Target, an acyl-CoA thioesterase from Actinomycetota: MGGVCSQPAVPQADGWFSWQLRVGFAETDAQRIVHHAEYLVYMEEARCELVRALGVPYKLLEERGVNLVVTRADLIYKAPAVYDDLLRVRTRVGCVRSREVVFEYRIEHADSGRLLVEGVTQHVFVDRDLKAIRAPEWAVSALVHINSD

Starting binder, a 66-residue minibinder: SLYIRVPVAYLSLSKKQRKKFKKEHSKRLLKKFGSPNIYDFMPKVSHEEMAEVFNQAFEKVIEESR

Folding the sequences together gives this model.
Amino acid sequence: MGGVCSQPAVPQADGWFSWQLRVGFAETDAQRIVHHAEYLVYMEEARCELVRALGVPYKLLEERGVNLVVTRADLIYKAPAVYDDLLRVRTRVGCVRSREVVFEYRIEHADSGRLLVEGVTQHVFVDRDLKAIRAPEWAVSALVHINSD
Amino acid sequence: SLYIRVPVAYLSLSKKQRKKFKKEHSKRLLKKFGSPNIYDFMPKVSHEEMAEVFNQAFEKVIEESR
Repeated sequence: MGGVCSQPAVPQADGWFSWQLRVGFAETDAQRIVHHAEYLVYMEEARCELVRALGVPYKLLEERGVNLVVTRADLIYKAPAVYDDLLRVRTRVGCVRSREVVFEYRIEHADSGRLLVEGVTQHVFVDRDLKAIRAPEWAVSALVHINSD
Repeated sequence: SLYIRVPVAYLSLSKKQRKKFKKEHSKRLLKKFGSPNIYDFMPKVSHEEMAEVFNQAFEKVIEESR
């Protein structure tokens, strides 16, 4: 995931974190419109930086025998993004349950603040054999009790 | 507003497979719905129809990668 100069997620109000990207050719079609599935990739990158900022980067989870597996993604598209747009992806932990965590997303034009996409992803905590496990207490603590750094 | 449950399997595709998927998917959307862009025909089509077209393009890409 991500290039050499990936930027960190920036904390905002109410648990939201902000992350930015510039739309490139690879995610667009011949009319320079971002393909609607590519927003999953933007959301994954922003989520990666969110959990890093919370102290539980995916690398740490993996080292401790834990992975988050995305099981569902629901998106509401309000307007398209196009090549060279600067986007702000706002990401927040929605809830954490026994074996699951939900993340929420709002994707905007960075300059105007125009809302383009709203999203929700659902994830299951799994072990190295991809068996569902109870969310480890240390992961829950980081995801729920943020802003301690 | 256009609501779509996007198949998460898309995240498992490589960059090369995603490029191929987007081309295949757009071709199938054009053929079935008259436009390669969801903004031109959603919400006129059902979520089931959209999921079917997505899965067809996805399976084609996976088959060709074997």

The site comprised a target strand (Val70 to Tyr77), a helix (His36 to Glu44) and nearby residues, including Ala26, Gln31 and His35. The binder's first strand paired with the target strand, while its first two helices and a loop covered the rest. All structures and changes in binding described here were computed, not measured.

Step 1, F21W + H25N, made predicted affinity fall sharply. In the binder's second helix, Phe21 had rested against target His35, and His25 had hydrogen-bonded to it. The variant could not be placed reliably on the target, and the two substitutions' effects could not be separated.

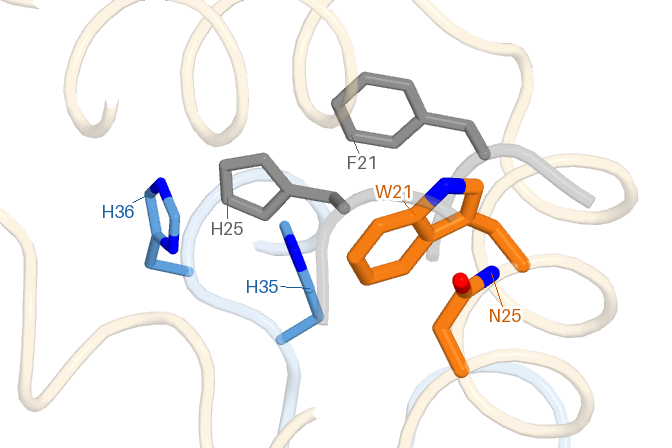
F21W + H25N laid onto the earlier pose near target His35 and His36, with old side chains gray, new ones orange and target residues blue. The close-ups each come from a single predicted structure, whose polar contacts are dashed; the text counts only contacts that most of the models share.

Step 2, I4R, left predicted affinity essentially unchanged. This strand position lost its packing against target His36 and Tyr77 but kept its backbone hydrogen bond to Leu75, and binder Met42 now touched Tyr77. Backbone pairing may have mattered more here than the side chain.

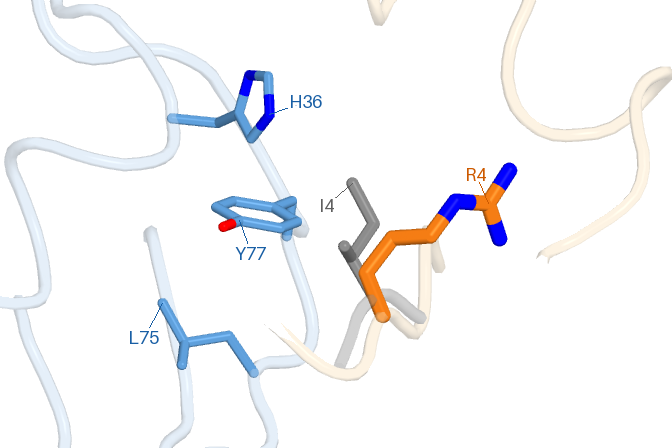
I4R with target His36, Leu75 and Tyr77.

In step 3, V6A decreased predicted affinity. Just beyond the binder's strand, Val6 had nestled against target Ala37, Leu40 and Leu75. Alanine kept the backbone bond to Ala73 but reached only Leu40, probably leaving this hydrophobic patch underfilled.

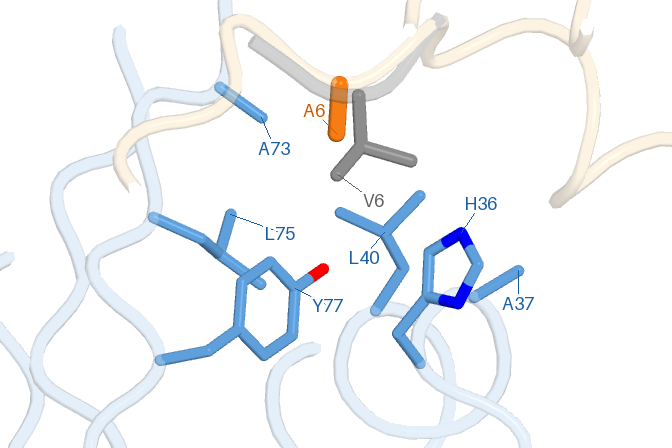
V6A with target Ala37, Leu40, Ala73 and Leu75.

Step 4, L11P + I38Y, was expected to hurt binding badly. Leu11 in the first helix had lain against target Leu40, Val41 and Glu44, and Ile38 in the loop against His36. No dependable bound structure emerged. Proline may have distorted the helix, tyrosine may have been too bulky, or both.

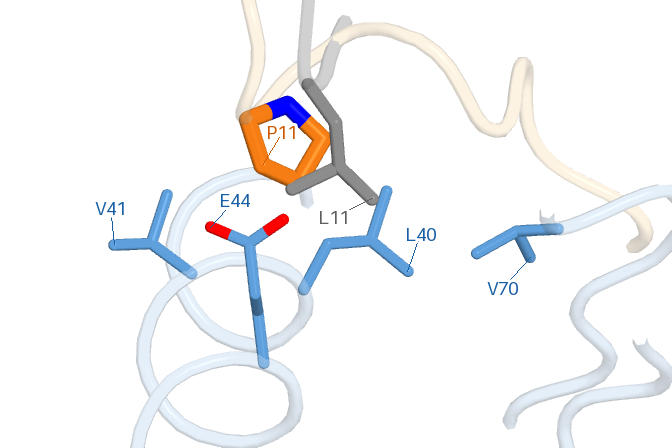
L11P with target Leu40, Val41, Glu44 and Val70.

With E63K, step 5, predicted affinity rose. Neither glutamate nor lysine at this third-helix position touched the target consistently, so contacts did not explain the gain. The substitution was carried into the parent sequence.

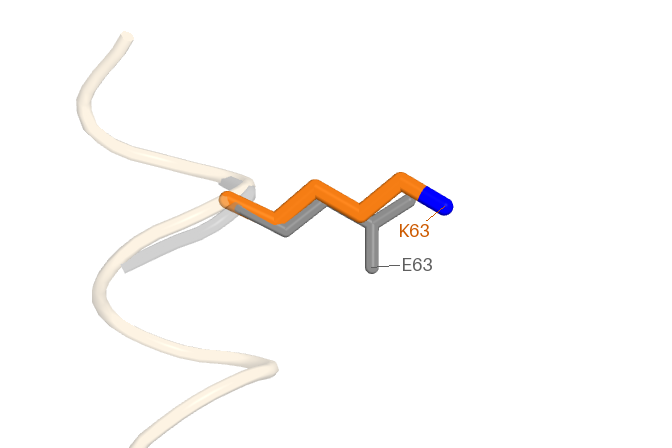
E63K, with no target residue close enough to be drawn.

K22P in step 6 brought a large decrease in predicted affinity. From the second helix, Lys22 had hydrogen-bonded to the target's Ala26 backbone, formed a salt bridge with Glu38 and leaned on His35. Proline kept only the His35 contact. Lacking a backbone amide hydrogen, it probably also disturbed the helix.

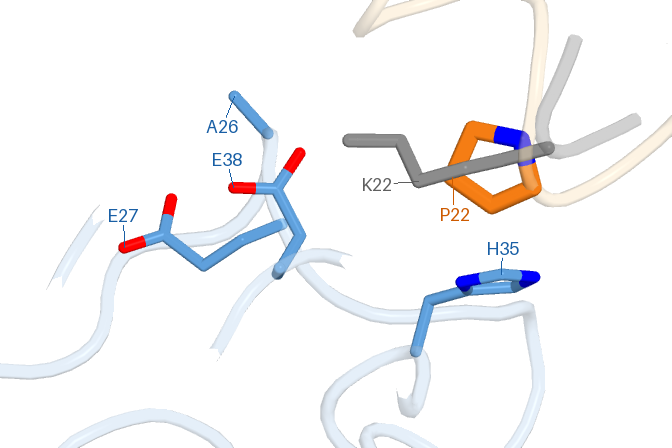
K22P with target Ala26, Glu27, His35 and Glu38.

Step 7, R5Q + N37H, increased predicted affinity. On the binder's strand, Arg5 had formed a salt bridge with target Asp74 but sat close to the likewise positive Arg72. Glutamine gave up the bridge and hydrogen-bonded to Arg72. In the loop, Asn37 had only grazed target Gln31 and Ile33, whereas histidine packed against both and hydrogen-bonded to Asp29. Relief of repulsion and a snugger loop could each have contributed, and both substitutions joined E63K in the parent sequence.

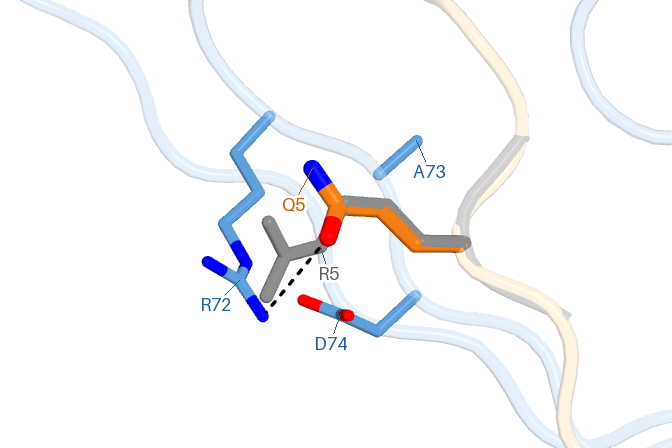
R5Q with target Arg72, Ala73 and Asp74.

Predicted affinity fell in step 8, with I38V. Ile38 in the parent's loop touched target His36 and Tyr77, but valine, one carbon smaller, reached only His36. Binder Tyr39 also traded contact with Ala79 for Tyr77. Isoleucine's extra reach appeared useful between the two aromatic rings.

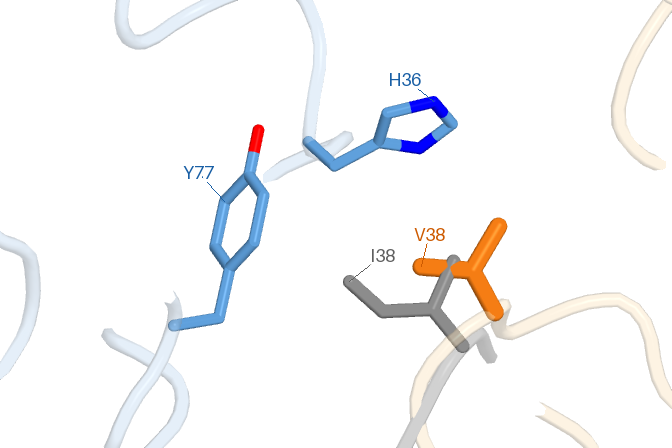
I38V with target His36 and Tyr77.

Step 9, S26N, made no appreciable difference to predicted affinity. Ser26 in the second helix had brushed target His35, and asparagine brushed both His35 and Asp29. Either small polar residue seemed acceptable at this fringe of the interface.

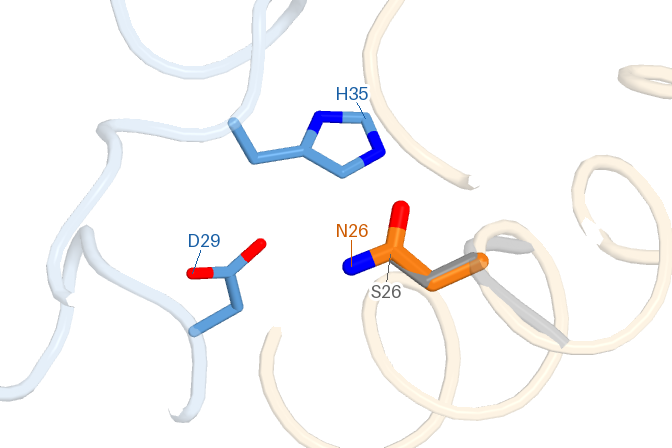
S26N with target Asp29 and His35.

In step 10, K22M held predicted affinity about level. Methionine lost the lysine's bonds to target Ala26 and Glu38 but lay along Glu27, Thr28, Asp29 and His35, while binder Arg18 took up a salt bridge with Glu38. These gains may have offset the losses. Such tolerance suggested that proline's problem in step 6 went beyond the missing charge.

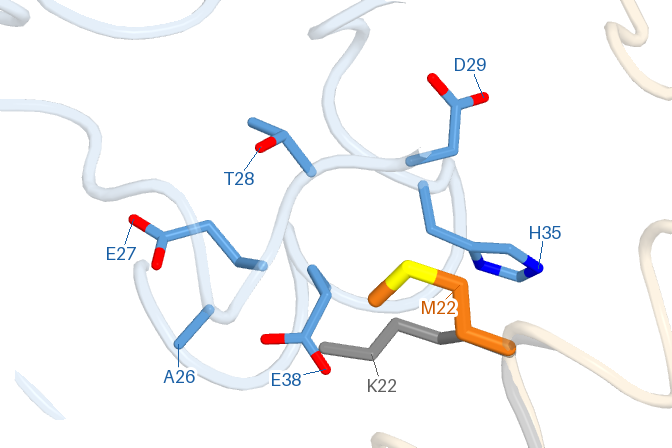
K22M with target Ala26, Glu27, Thr28, Asp29, His35 and Glu38.

Step 11, L11F, lowered predicted affinity steeply. The ring kept contact with target Leu40 and Glu44 but touched Val70 in place of Val41. Nearby, binder Val8 lost contact with Ala73, and Tyr10 with Val41. The larger, flatter side chain probably disturbed the seating of the first helix.

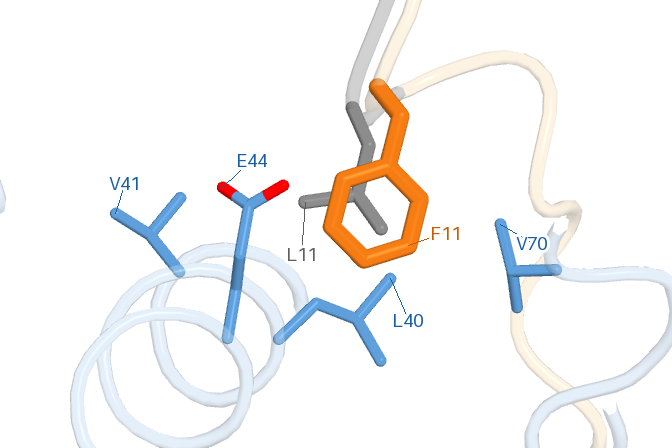
L11F with target Leu40, Val41, Glu44 and Val70.

Y3K + F54Q, step 12, was expected to hurt binding greatly. Tyr3 on the binder's strand had packed against target Asp74 and hydrogen-bonded to it, whereas lysine touched Ile76 instead. Phe54 in the third helix had no lasting target contact, and glutamine there gained a hydrogen bond to His36. The lost Asp74 contact could have been responsible, as could weaker packing within the binder.

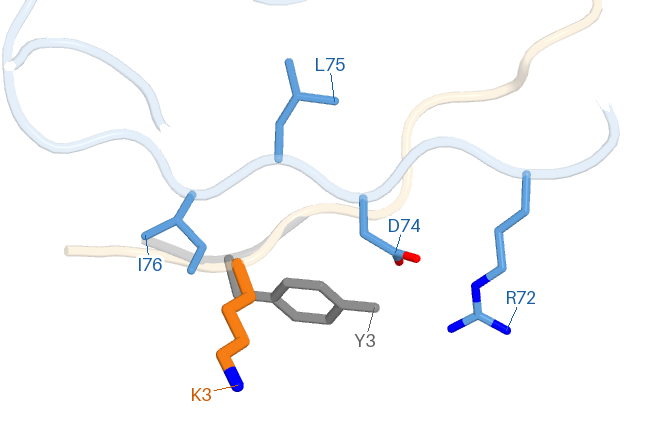
Y3K with target Arg72, Asp74, Leu75 and Ile76.

In step 13, S26N + F54Q, predicted affinity dropped far below that of the parent sequence. Asn26 now hydrogen-bonded to target His35, while Gln54 only skimmed His36. Since S26N alone had been neutral, F54Q was the likelier cause. Target contacts offered little explanation, but phenylalanine may have supported the binder's hydrophobic core.

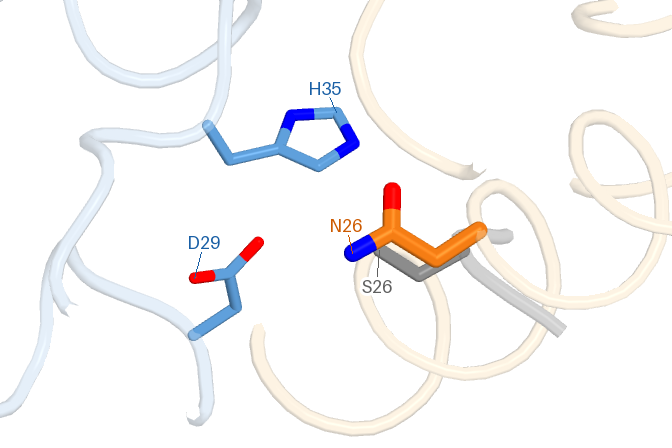
S26N with target Asp29 and His35.

Step 14, K19R + E64D, left predicted affinity much as it was. Both substitutions preserved charge, in the second and third helices respectively, and neither position engaged the target steadily before or after.

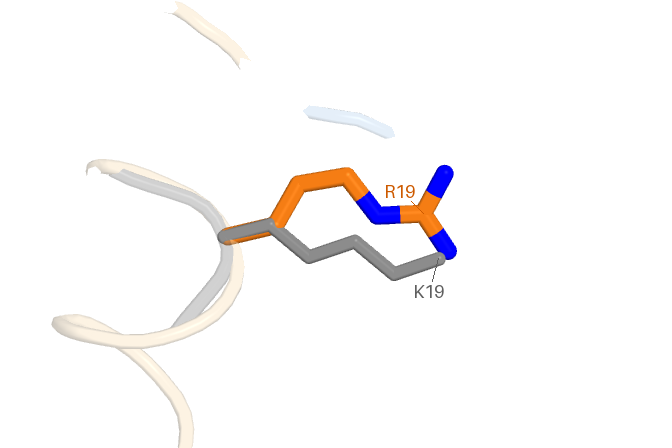
K19R, with no target residue close enough to be drawn.

With K22M + F54Q in step 15, predicted affinity decreased. Met22 gave up the lysine's polar bonds and rested against target Glu27, His35 and Glu38. Gln54 hydrogen-bonded to His36, and binder Lys19 to the backbone of Ala26 and Thr28. K22M alone had been tolerated, so the loss again pointed to F54Q, despite these new bonds.

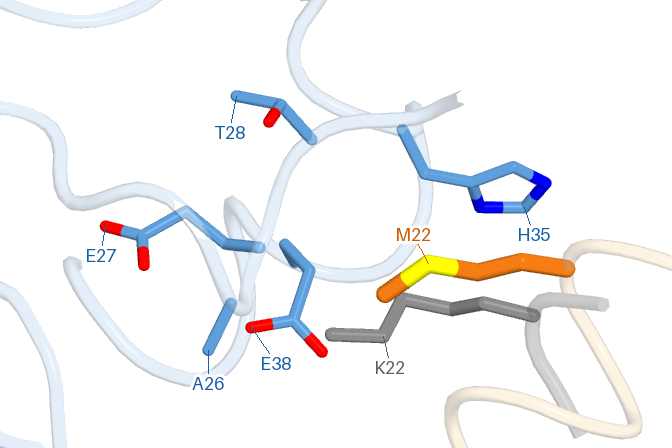
K22M with target Ala26, Glu27, Thr28, His35 and Glu38.

Step 16, L2A + I4V, had little effect on predicted affinity. Both strand positions kept their backbone bonds, to target Tyr77 and Leu75 respectively, and Val4 still touched Tyr77, although binder Val6 lost contact with Leu75. As in step 2, the pairing seemed to tolerate different side chains.

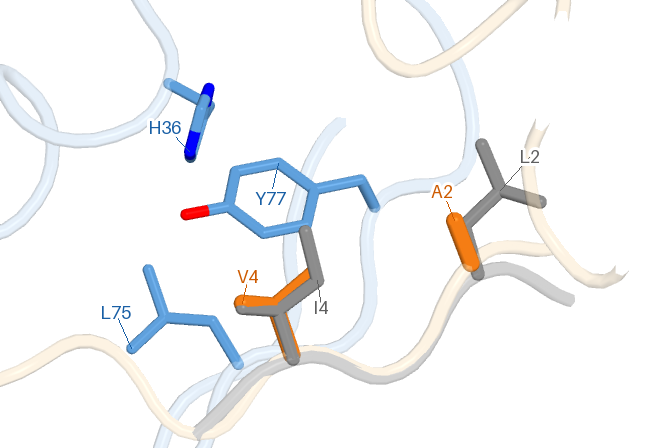
L2A + I4V with target His36, Leu75 and Tyr77.

The best design carried R5Q + N37H + E63K. Its predicted affinity was far above that of the start, and its interface was modelled with confidence.

Final sequence: SLYIQVPVAYLSLSKKQRKKFKKEHSKRLLKKFGSPHIYDFMPKVSHEEMAEVFNQAFEKVIKESR

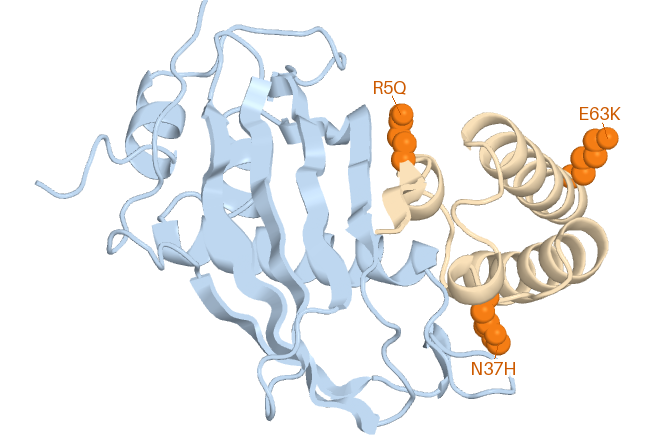
The final complex, with the target pale blue, the binder pale orange and side chains that differ from the start as orange spheres.

Overall, the predictions favored backbone pairing of binder positions 2, 4 and 6 with target Tyr77, Leu75 and Ala73, with latitude in the side chains at 2 and 4. They favored well-fitted aliphatic residues at the hydrophobic contacts: Val6 against Ala37, Leu40 and Leu75, Leu11 against Leu40 and Val41, and Ile38 against His36 and Tyr77. Neutral Gln5 beside target Arg72 and His37 near Asp29 were favored as a pair, and Lys63 was preferred without an evident contact. Position 22 accepted lysine or methionine near target His35.

Binder Val8, Tyr10 and Tyr39 also carried the interface but were never varied, while Tyr3, Phe21 and His25 were changed only in pairs that fared poorly. The predictions argued against shrinking positions 6 or 38, phenylalanine at 11, proline in the contacting helices and, by inference, glutamine in place of Phe54, even where it offered the target a hydrogen bond.